# Editing a nanobody against a halobacterial Tfx protein

The starting design is a 118-residue nanobody, set against a DNA binding protein Tfx C-terminal domain-containing protein from Halobacteria (possibly just one domain of it). Every structure and binding effect here is computed, not measured, and may be mistaken.

Target: MSRANVSSVEASARDNVERAKETVAFAEALSAPVRVEIPAGTDLYDAPQRVYDACDEAGVKVSQTAPDLMKTIGERAGDAVYGREVRERLLVTVAADGRIRVR

Starting nanobody: QVQLVQSGGGLVQAGGSLRLSCAASVRLSDIFNMGWYRQAPGKQRELVADINFKDRPEYADSGKGRFTISRDNAKNTVYLQMNRLKPEDTAVYYCHALYFESPSSEAWGQGTQVTVSS

Predicted complex (target, then binder):
């Protein structure tokens, strides 16, 4: 394989990687997570219903039980949750694959 | 079903001390918050102190500075050290745990009488 042929192959591979990155970024933007606001003052026991309602409207399946969701939200909320009380507004996001984040 | 077994309590003179204990039937890492409420005759049950899964305590004003809550994960037990007791602290003290298992999310201990004489 000549030196010129190797250089051309590397340029093509570099272009393919860049196009793949652009495709992945576009696909991720189209797959935006479900966003659920949980207001300050909310009883933690009521938080799962907010998640289920938002996910049902978006067609996103949530397999976690209400106790599992309370645990996840309460544990990941940092200082925003103490006991059963949501003391500061939370943003819960649910990805298409069901992964949950709390900010 | 989480079960909570209380120990401690009793009769003490004003200025004295007592330590309440509450043992859980599960690991404390599975309990989100745990602590004590109290109820005096003719009054509503009120929070005294609790501690969350991160070992952060909170205290009601009535016991702040006199009471200390702590955890012993190896023994699945939470303690309430009550110092400089006053007659106003006379009540039945109930251990409480918040946990996340179906079908129940809360458990209460059987209650123990604390009586502070003047």
């Amino acid at each position: 394989m000549s030196r010129a042929n190797v250089s051309s192959v590397e340029a093509s591979a570099r272009d393919n990687v860049e196009r793949a990155k652009e495709t992945v970024a576009f696909a991720e933007a189209l797959s935006a997570p479900v966003r659920v606001e949980i207001p300050a003052g909310t009883d933690l026991y009521d938080a799962p219903q907010r998640v289920y309602d938002a996910c049902d409207e978006a067609g996103v399946k949530v397999s976690q039980t209400a106790p599992d969701l309370m645990k996840t939200i309460g544990e990941r909320a940092g200082d925003a949750v103490y006991g059963r009380e949501v003391r500061e507004r939370l943003l819960v996001t649910v990805a298409a694959d069901g992964r949950i984040r709390v900010r | 079903q989480v079960q909570l077994v209380q120990s401690g309590g009793g009769l003490v003179q004003a200025g004295g001390s007592l330590r309440l204990s509450c043992a859980a039937s599960v690991r404390l890492s599975d309990i989100f918050n745990m602590g004590w409420y109290r109820q005096a005759p003719g009054k509503q049950r009120e929070l005294v102190a609790d501690i969350n899964f991160k070992d952060r305590p909170e205290y009601a004003d009535s016991g702040k500075g006199r009471f200390t809550i702590s955890r012993d994960n190896a023994k699945n037990t939470v303690y309430l050290q009550m110092n400089r007791l006053k007659p106003e602290d006379t009540a039945v003290y109930y251990c409480h745990a918040l946990y996340f298992e179906s079908p129940s999310s809360e458990a209460w201990g059987q209650g123990t009488q604390v009586t502070v004489s003047s």

Numbering runs sequentially along each chain, not by an antibody scheme.

The nanobody's CDR2 gathers around target Y82, in a loop flanked by D79 and R87. CDR1 covers the nearby G83 and the helical G74 and E75. CDR3 reaches target Y45 and R84, and lies across a helical patch of L44, P67, M70 and K71.

## 1. N52F+E58Y

Q: What do two aromatic edits in CDR2, N52F+E58Y, do?

A: Predicted affinity falls steeply. Binder N52 and E58 both lie against target Y82, and E58 forms a salt bridge with R87. The mutant has no reliable pose; crowding or the lost charge could be responsible.

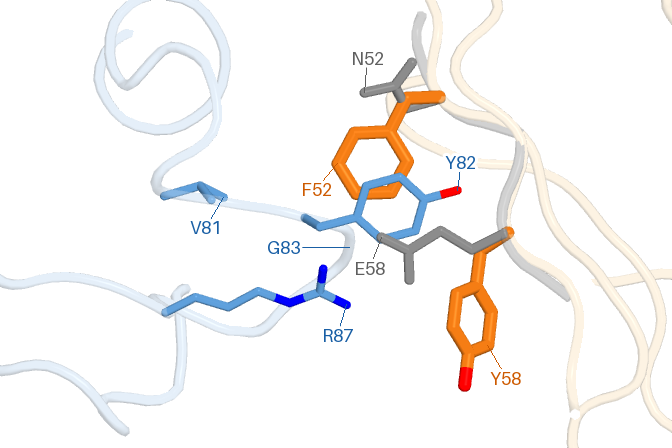
N52F+E58Y laid onto the earlier pose near target Y82 and R87, with old side chains gray, new ones orange and target residues blue. These views use one predicted model apiece and draw its polar contacts as dashes; the text follows the consensus of the predictions, so the two can differ.

## 2. L98P

Q: How does L98P in CDR3 fare?

A: It brings a large fall in predicted affinity. Binder L98 touches target Y45, G83 and R84, whereas the proline mutant cannot be placed confidently. Proline reaches less far and constrains the backbone, and either could matter.

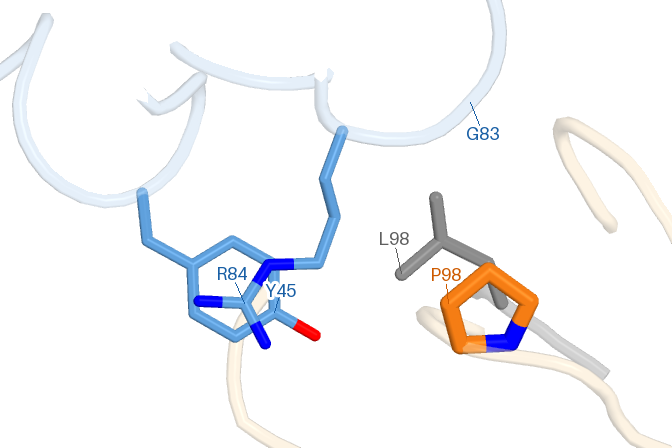
L98P overlaid on the earlier pose, with target Y45, G83 and R84.

## 3. F100W

Q: What comes of a larger CDR3 ring, F100W?

A: Predicted affinity holds about level, so F100 stays. Tryptophan keeps target M70 and K71 but gives up L44 and P67. Binder F32 shifts toward target Y45, and binder K54 gains a hydrogen bond to the target's E75 backbone. The changes seem to cancel.

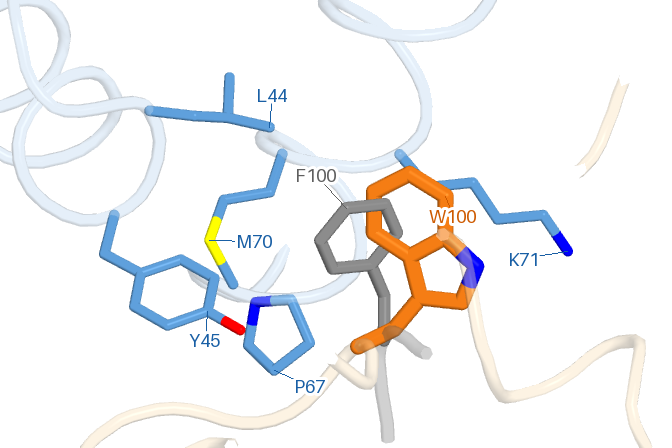
F100W beside target L44, P67, M70 and K71.

## 4. P57T+S105A

Q: What about P57T in CDR2 with S105A in CDR3?

A: Predicted affinity falls. Binder P57 only grazes target Y82, while S105 rests on Y45. The mutant's placement is uncertain, and the cost cannot be assigned to either edit.

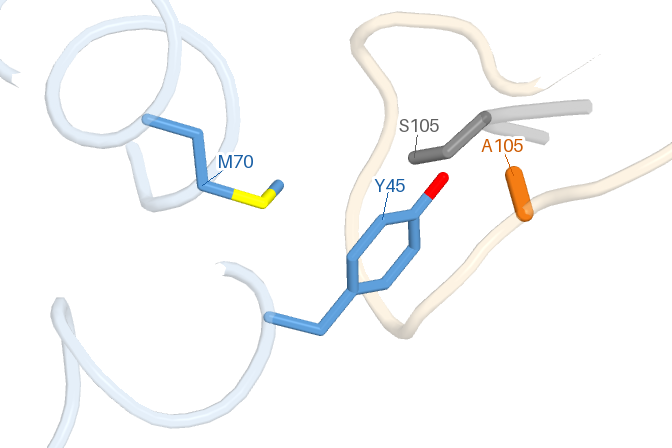
S105A near target Y45 and M70.

## 5. E106V

Q: What follows from E106V in CDR3?

A: The fall in predicted affinity is large, and no dependable pose emerges. Binder E106 hydrogen-bonds to target Y45 and pairs with R84. Valine can do neither with its side chain, which probably explains the loss.

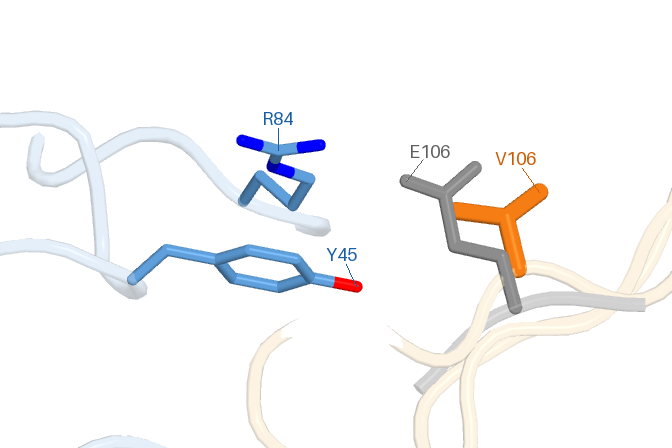
E106V superimposed on the earlier pose, by target Y45 and R84.

## 6. L98R

Q: How does a positive charge in CDR3, L98R, work out?

A: Predicted affinity falls sharply, leaving the binding mode unresolved. Arginine would put a long, charged chain where leucine meets target Y45, G83 and R84. Repulsion from R84 is plausible, though proline's result suggests that losing leucine's fit also matters.

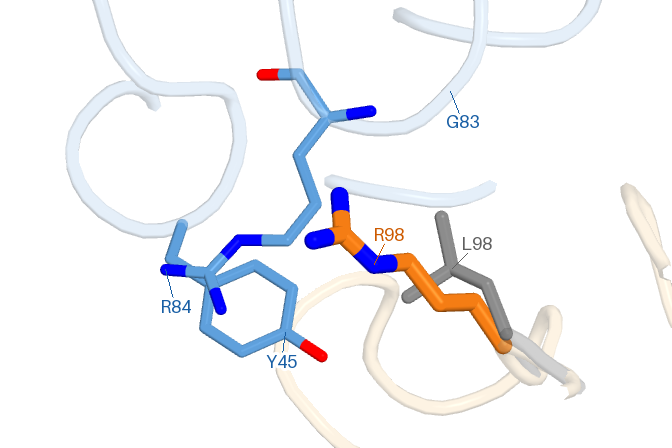
L98R placed on the earlier pose, with target Y45, G83 and R84.

## 7. N52L+E58Q

Q: What happens with N52L+E58Q in CDR2?

A: Predicted affinity falls a long way, with no convincing pose. Glutamine keeps roughly E58's shape but cannot form its salt bridge to target R87. Both mutants at these positions remove that charge, yet both also put a nonpolar group beside target Y82, so the causes stay entangled.

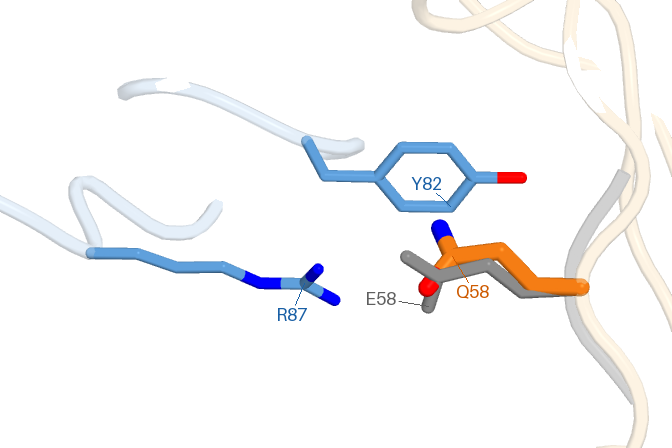
E58Q laid onto the earlier pose, near target Y82 and R87.

## 8. S105D

Q: What is the effect of an acid in CDR3, S105D?

A: Predicted affinity falls, and the pose becomes doubtful. Serine sits against target Y45, where a carboxylate may be costly to shield from water. The earlier alanine mutant also lost ground, though it carried a second edit.

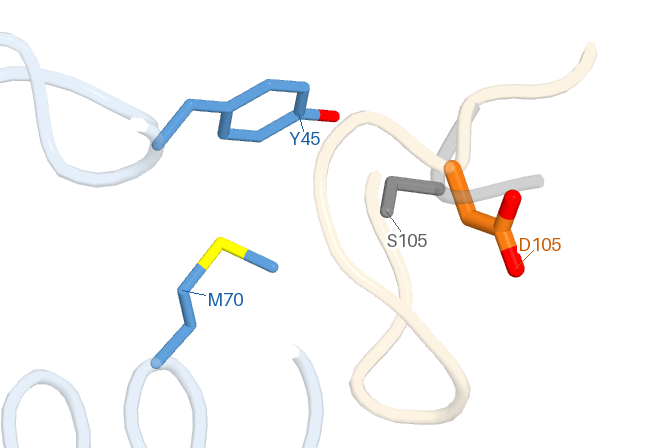
S105D beside target Y45 and M70.

## 9. F32V

Q: What does F32V do in CDR1?

A: It makes predicted affinity fall. The binder's phenylalanine spans target G74, E75, V81 and G83. Valine may be too short for that surface, although the mutant's pose is too uncertain to tell.

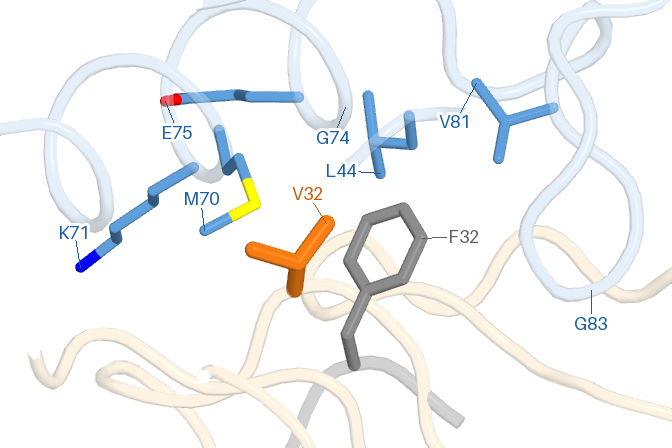
F32V among target G74, E75, V81 and G83.

## 10. F32L

Q: And F32L at the same position?

A: Predicted affinity rises greatly, and this mutant becomes the running best. Leucine keeps target G83 and trades G74, E75 and V81 for L44. Binder S29 gains a backbone hydrogen bond with target K71, while binder F53 and K54 reach G74. Some CDR3 contacts go, including the salt bridge from binder E106 to target R84. Leucine seems to offer more reach than valine without phenylalanine's bulk, letting the loops resettle.

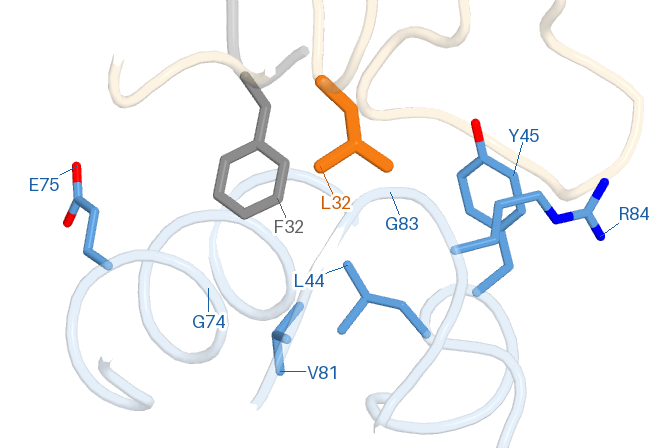
F32L with target L44, G74, E75, V81 and G83.

## 11. L98T

Q: With L32 in place, how does L98T fare in CDR3?

A: Predicted affinity falls. Leucine now leans on target R84, whereas threonine only brushes R84 and Y45. Binder K54 also loses its hydrogen bond to target G74. As with proline and arginine, the likely cost is leucine's nonpolar fit.

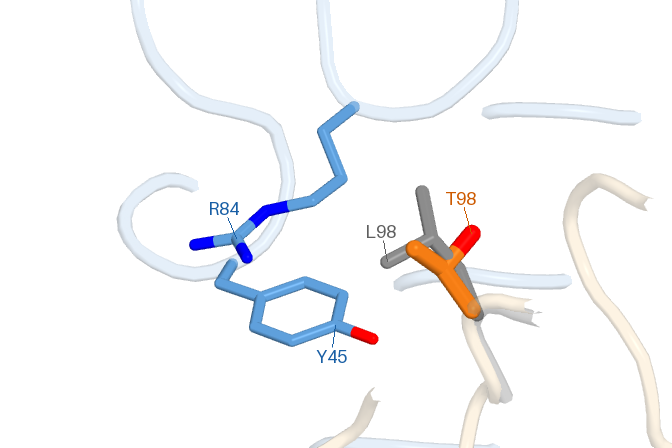
L98T near target Y45 and R84.

## 12. S29N+N33E

Q: What results from S29N+N33E in CDR1?

A: A steep fall in predicted affinity follows, and the mutant finds no trustworthy pose. Binder S29 has a backbone hydrogen bond with target K71, and N33 bonds to the G83 backbone. Glutamate cannot donate a hydrogen bond as asparagine can, but either edit could be the cause.

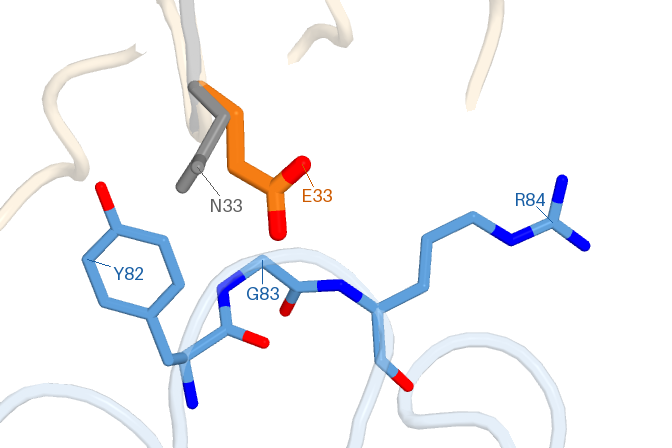
N33E overlaid on the earlier pose, by target Y82, G83 and R84.

## 13. I51V+R56K

Q: What do the conservative CDR2 edits I51V+R56K change?

A: Predicted affinity barely moves, and neither edit is kept. Lysine preserves arginine's salt bridge to target D79 and its backbone hydrogen bond with Y82, while position 51 stays peripheral. An unfavorable approach to target R87 disappears, but so does binder S29's bond to target K71.

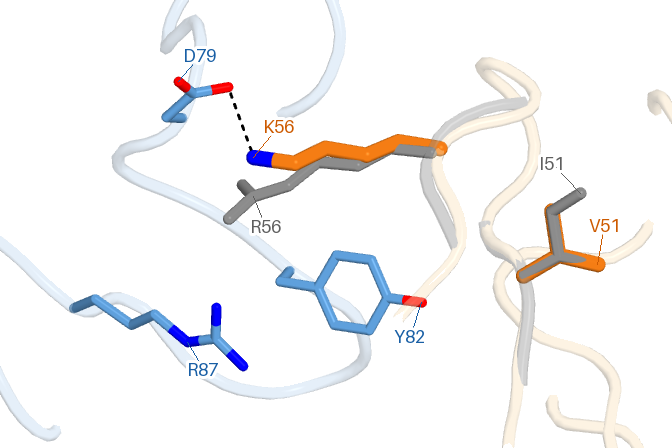
I51V+R56K with target D79, Y82 and R87.

## 14. K54T+S104D

Q: How does K54T in CDR2 fare with S104D in CDR3?

A: Predicted affinity rises, and both edits join the running best. Threonine still touches target E75 but gives up lysine's hydrogen bonds to the G74, E75 and G78 backbone. Position 104 has no lasting contact before or after.

Binder N52 takes over from N33 in bonding to the target's G83 backbone, and binder R56 gains a bond to the V81 backbone. CDR2 may be seated better, but neither edit can claim the credit alone.

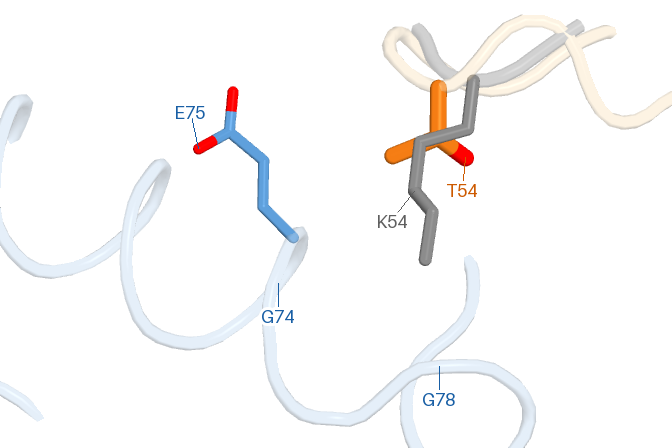
K54T near target G74, E75 and G78.

## 15. L32V

Q: What does L32V do to CDR1 in this setting?

A: Predicted affinity falls. Leucine by now touches target L44, Y45, G83 and R84, and valine retains only G83. That supports the idea that valine is too short here.

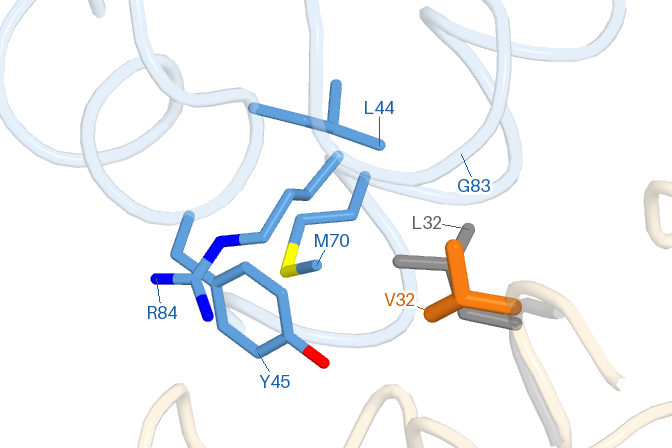
L32V among target L44, Y45, G83 and R84.

## 16. S105L

Q: What about S105L in CDR3?

A: Predicted affinity is essentially unchanged, so serine stays. Neither side chain makes sustained contact with the target. The position's earlier sensitivity may have depended on its resting against target Y45, which it no longer does.

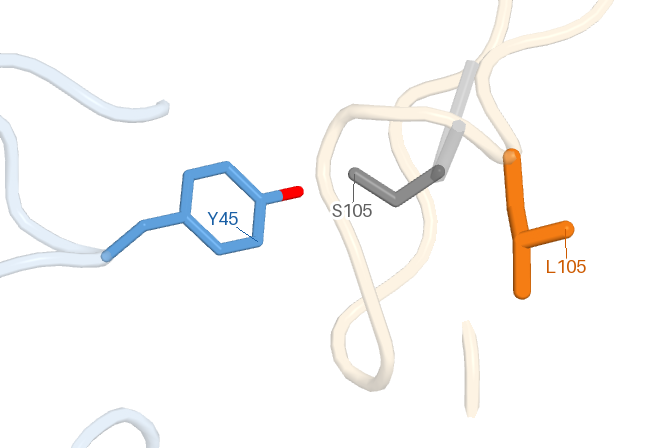
S105L with target Y45.

## 17. D50L

Q: What happens with D50L in CDR2?

A: Predicted affinity falls. Leucine keeps the packing and backbone hydrogen bond with target Y82, but loses aspartate's additional hydrogen bond to it. New contacts from binder N52 to target Y82 and binder L98 to target Y45 apparently do not compensate.

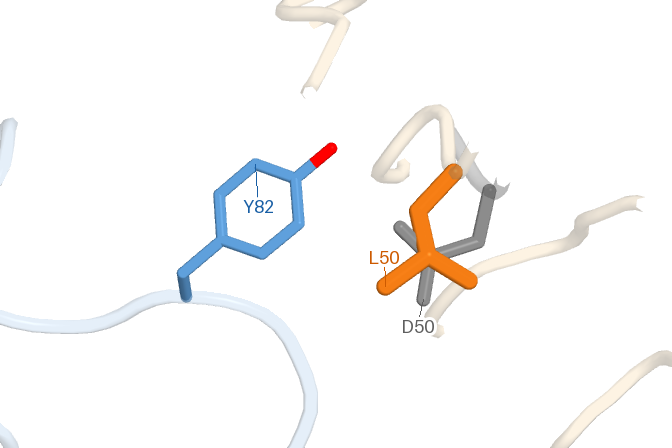
D50L beside target Y82.

## The resulting design

The overall best is mutant 14, carrying F32L+K54T+S104D. Its predicted affinity is far above the starting design's, and its interface is modelled with confidence.

Final nanobody: QVQLVQSGGGLVQAGGSLRLSCAASVRLSDILNMGWYRQAPGKQRELVADINFTDRPEYADSGKGRFTISRDNAKNTVYLQMNRLKPEDTAVYYCHALYFESPDSEAWGQGTQVTVSS

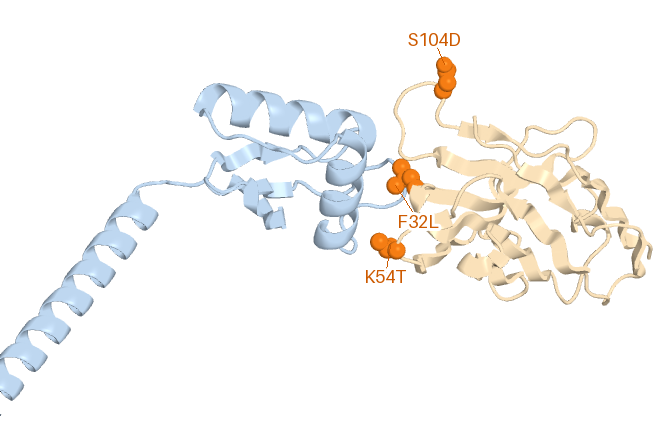
The whole final complex, with the target pale blue, the binder pale orange and side chains that differ from the start as orange spheres.

## What this target wants

The predictions favor a polar CDR2 around target Y82: a hydrogen-bonding D50, N52 reaching the G83 backbone, a positive residue at binder 56 facing target D79, and E58 facing target R87. N52 and E58 were only edited together, so their separate worth is unknown.

Against target L44, Y45, G83 and R84, leucine is the favored size at binder 32. Leucine also leads at binder 98, against target R84. An aromatic ring at binder 100 suits target M70 and K71, with no advantage to enlarging it. T54 and D104 are supported only as a pair.

The predictions argue against valine at binder 32, proline, arginine or threonine at 98, nonpolar replacements around target Y82, and the S29N+N33E pair. Valine at binder 106 is also disfavored in the starting pose, although E106 is not among the final design's main contacts.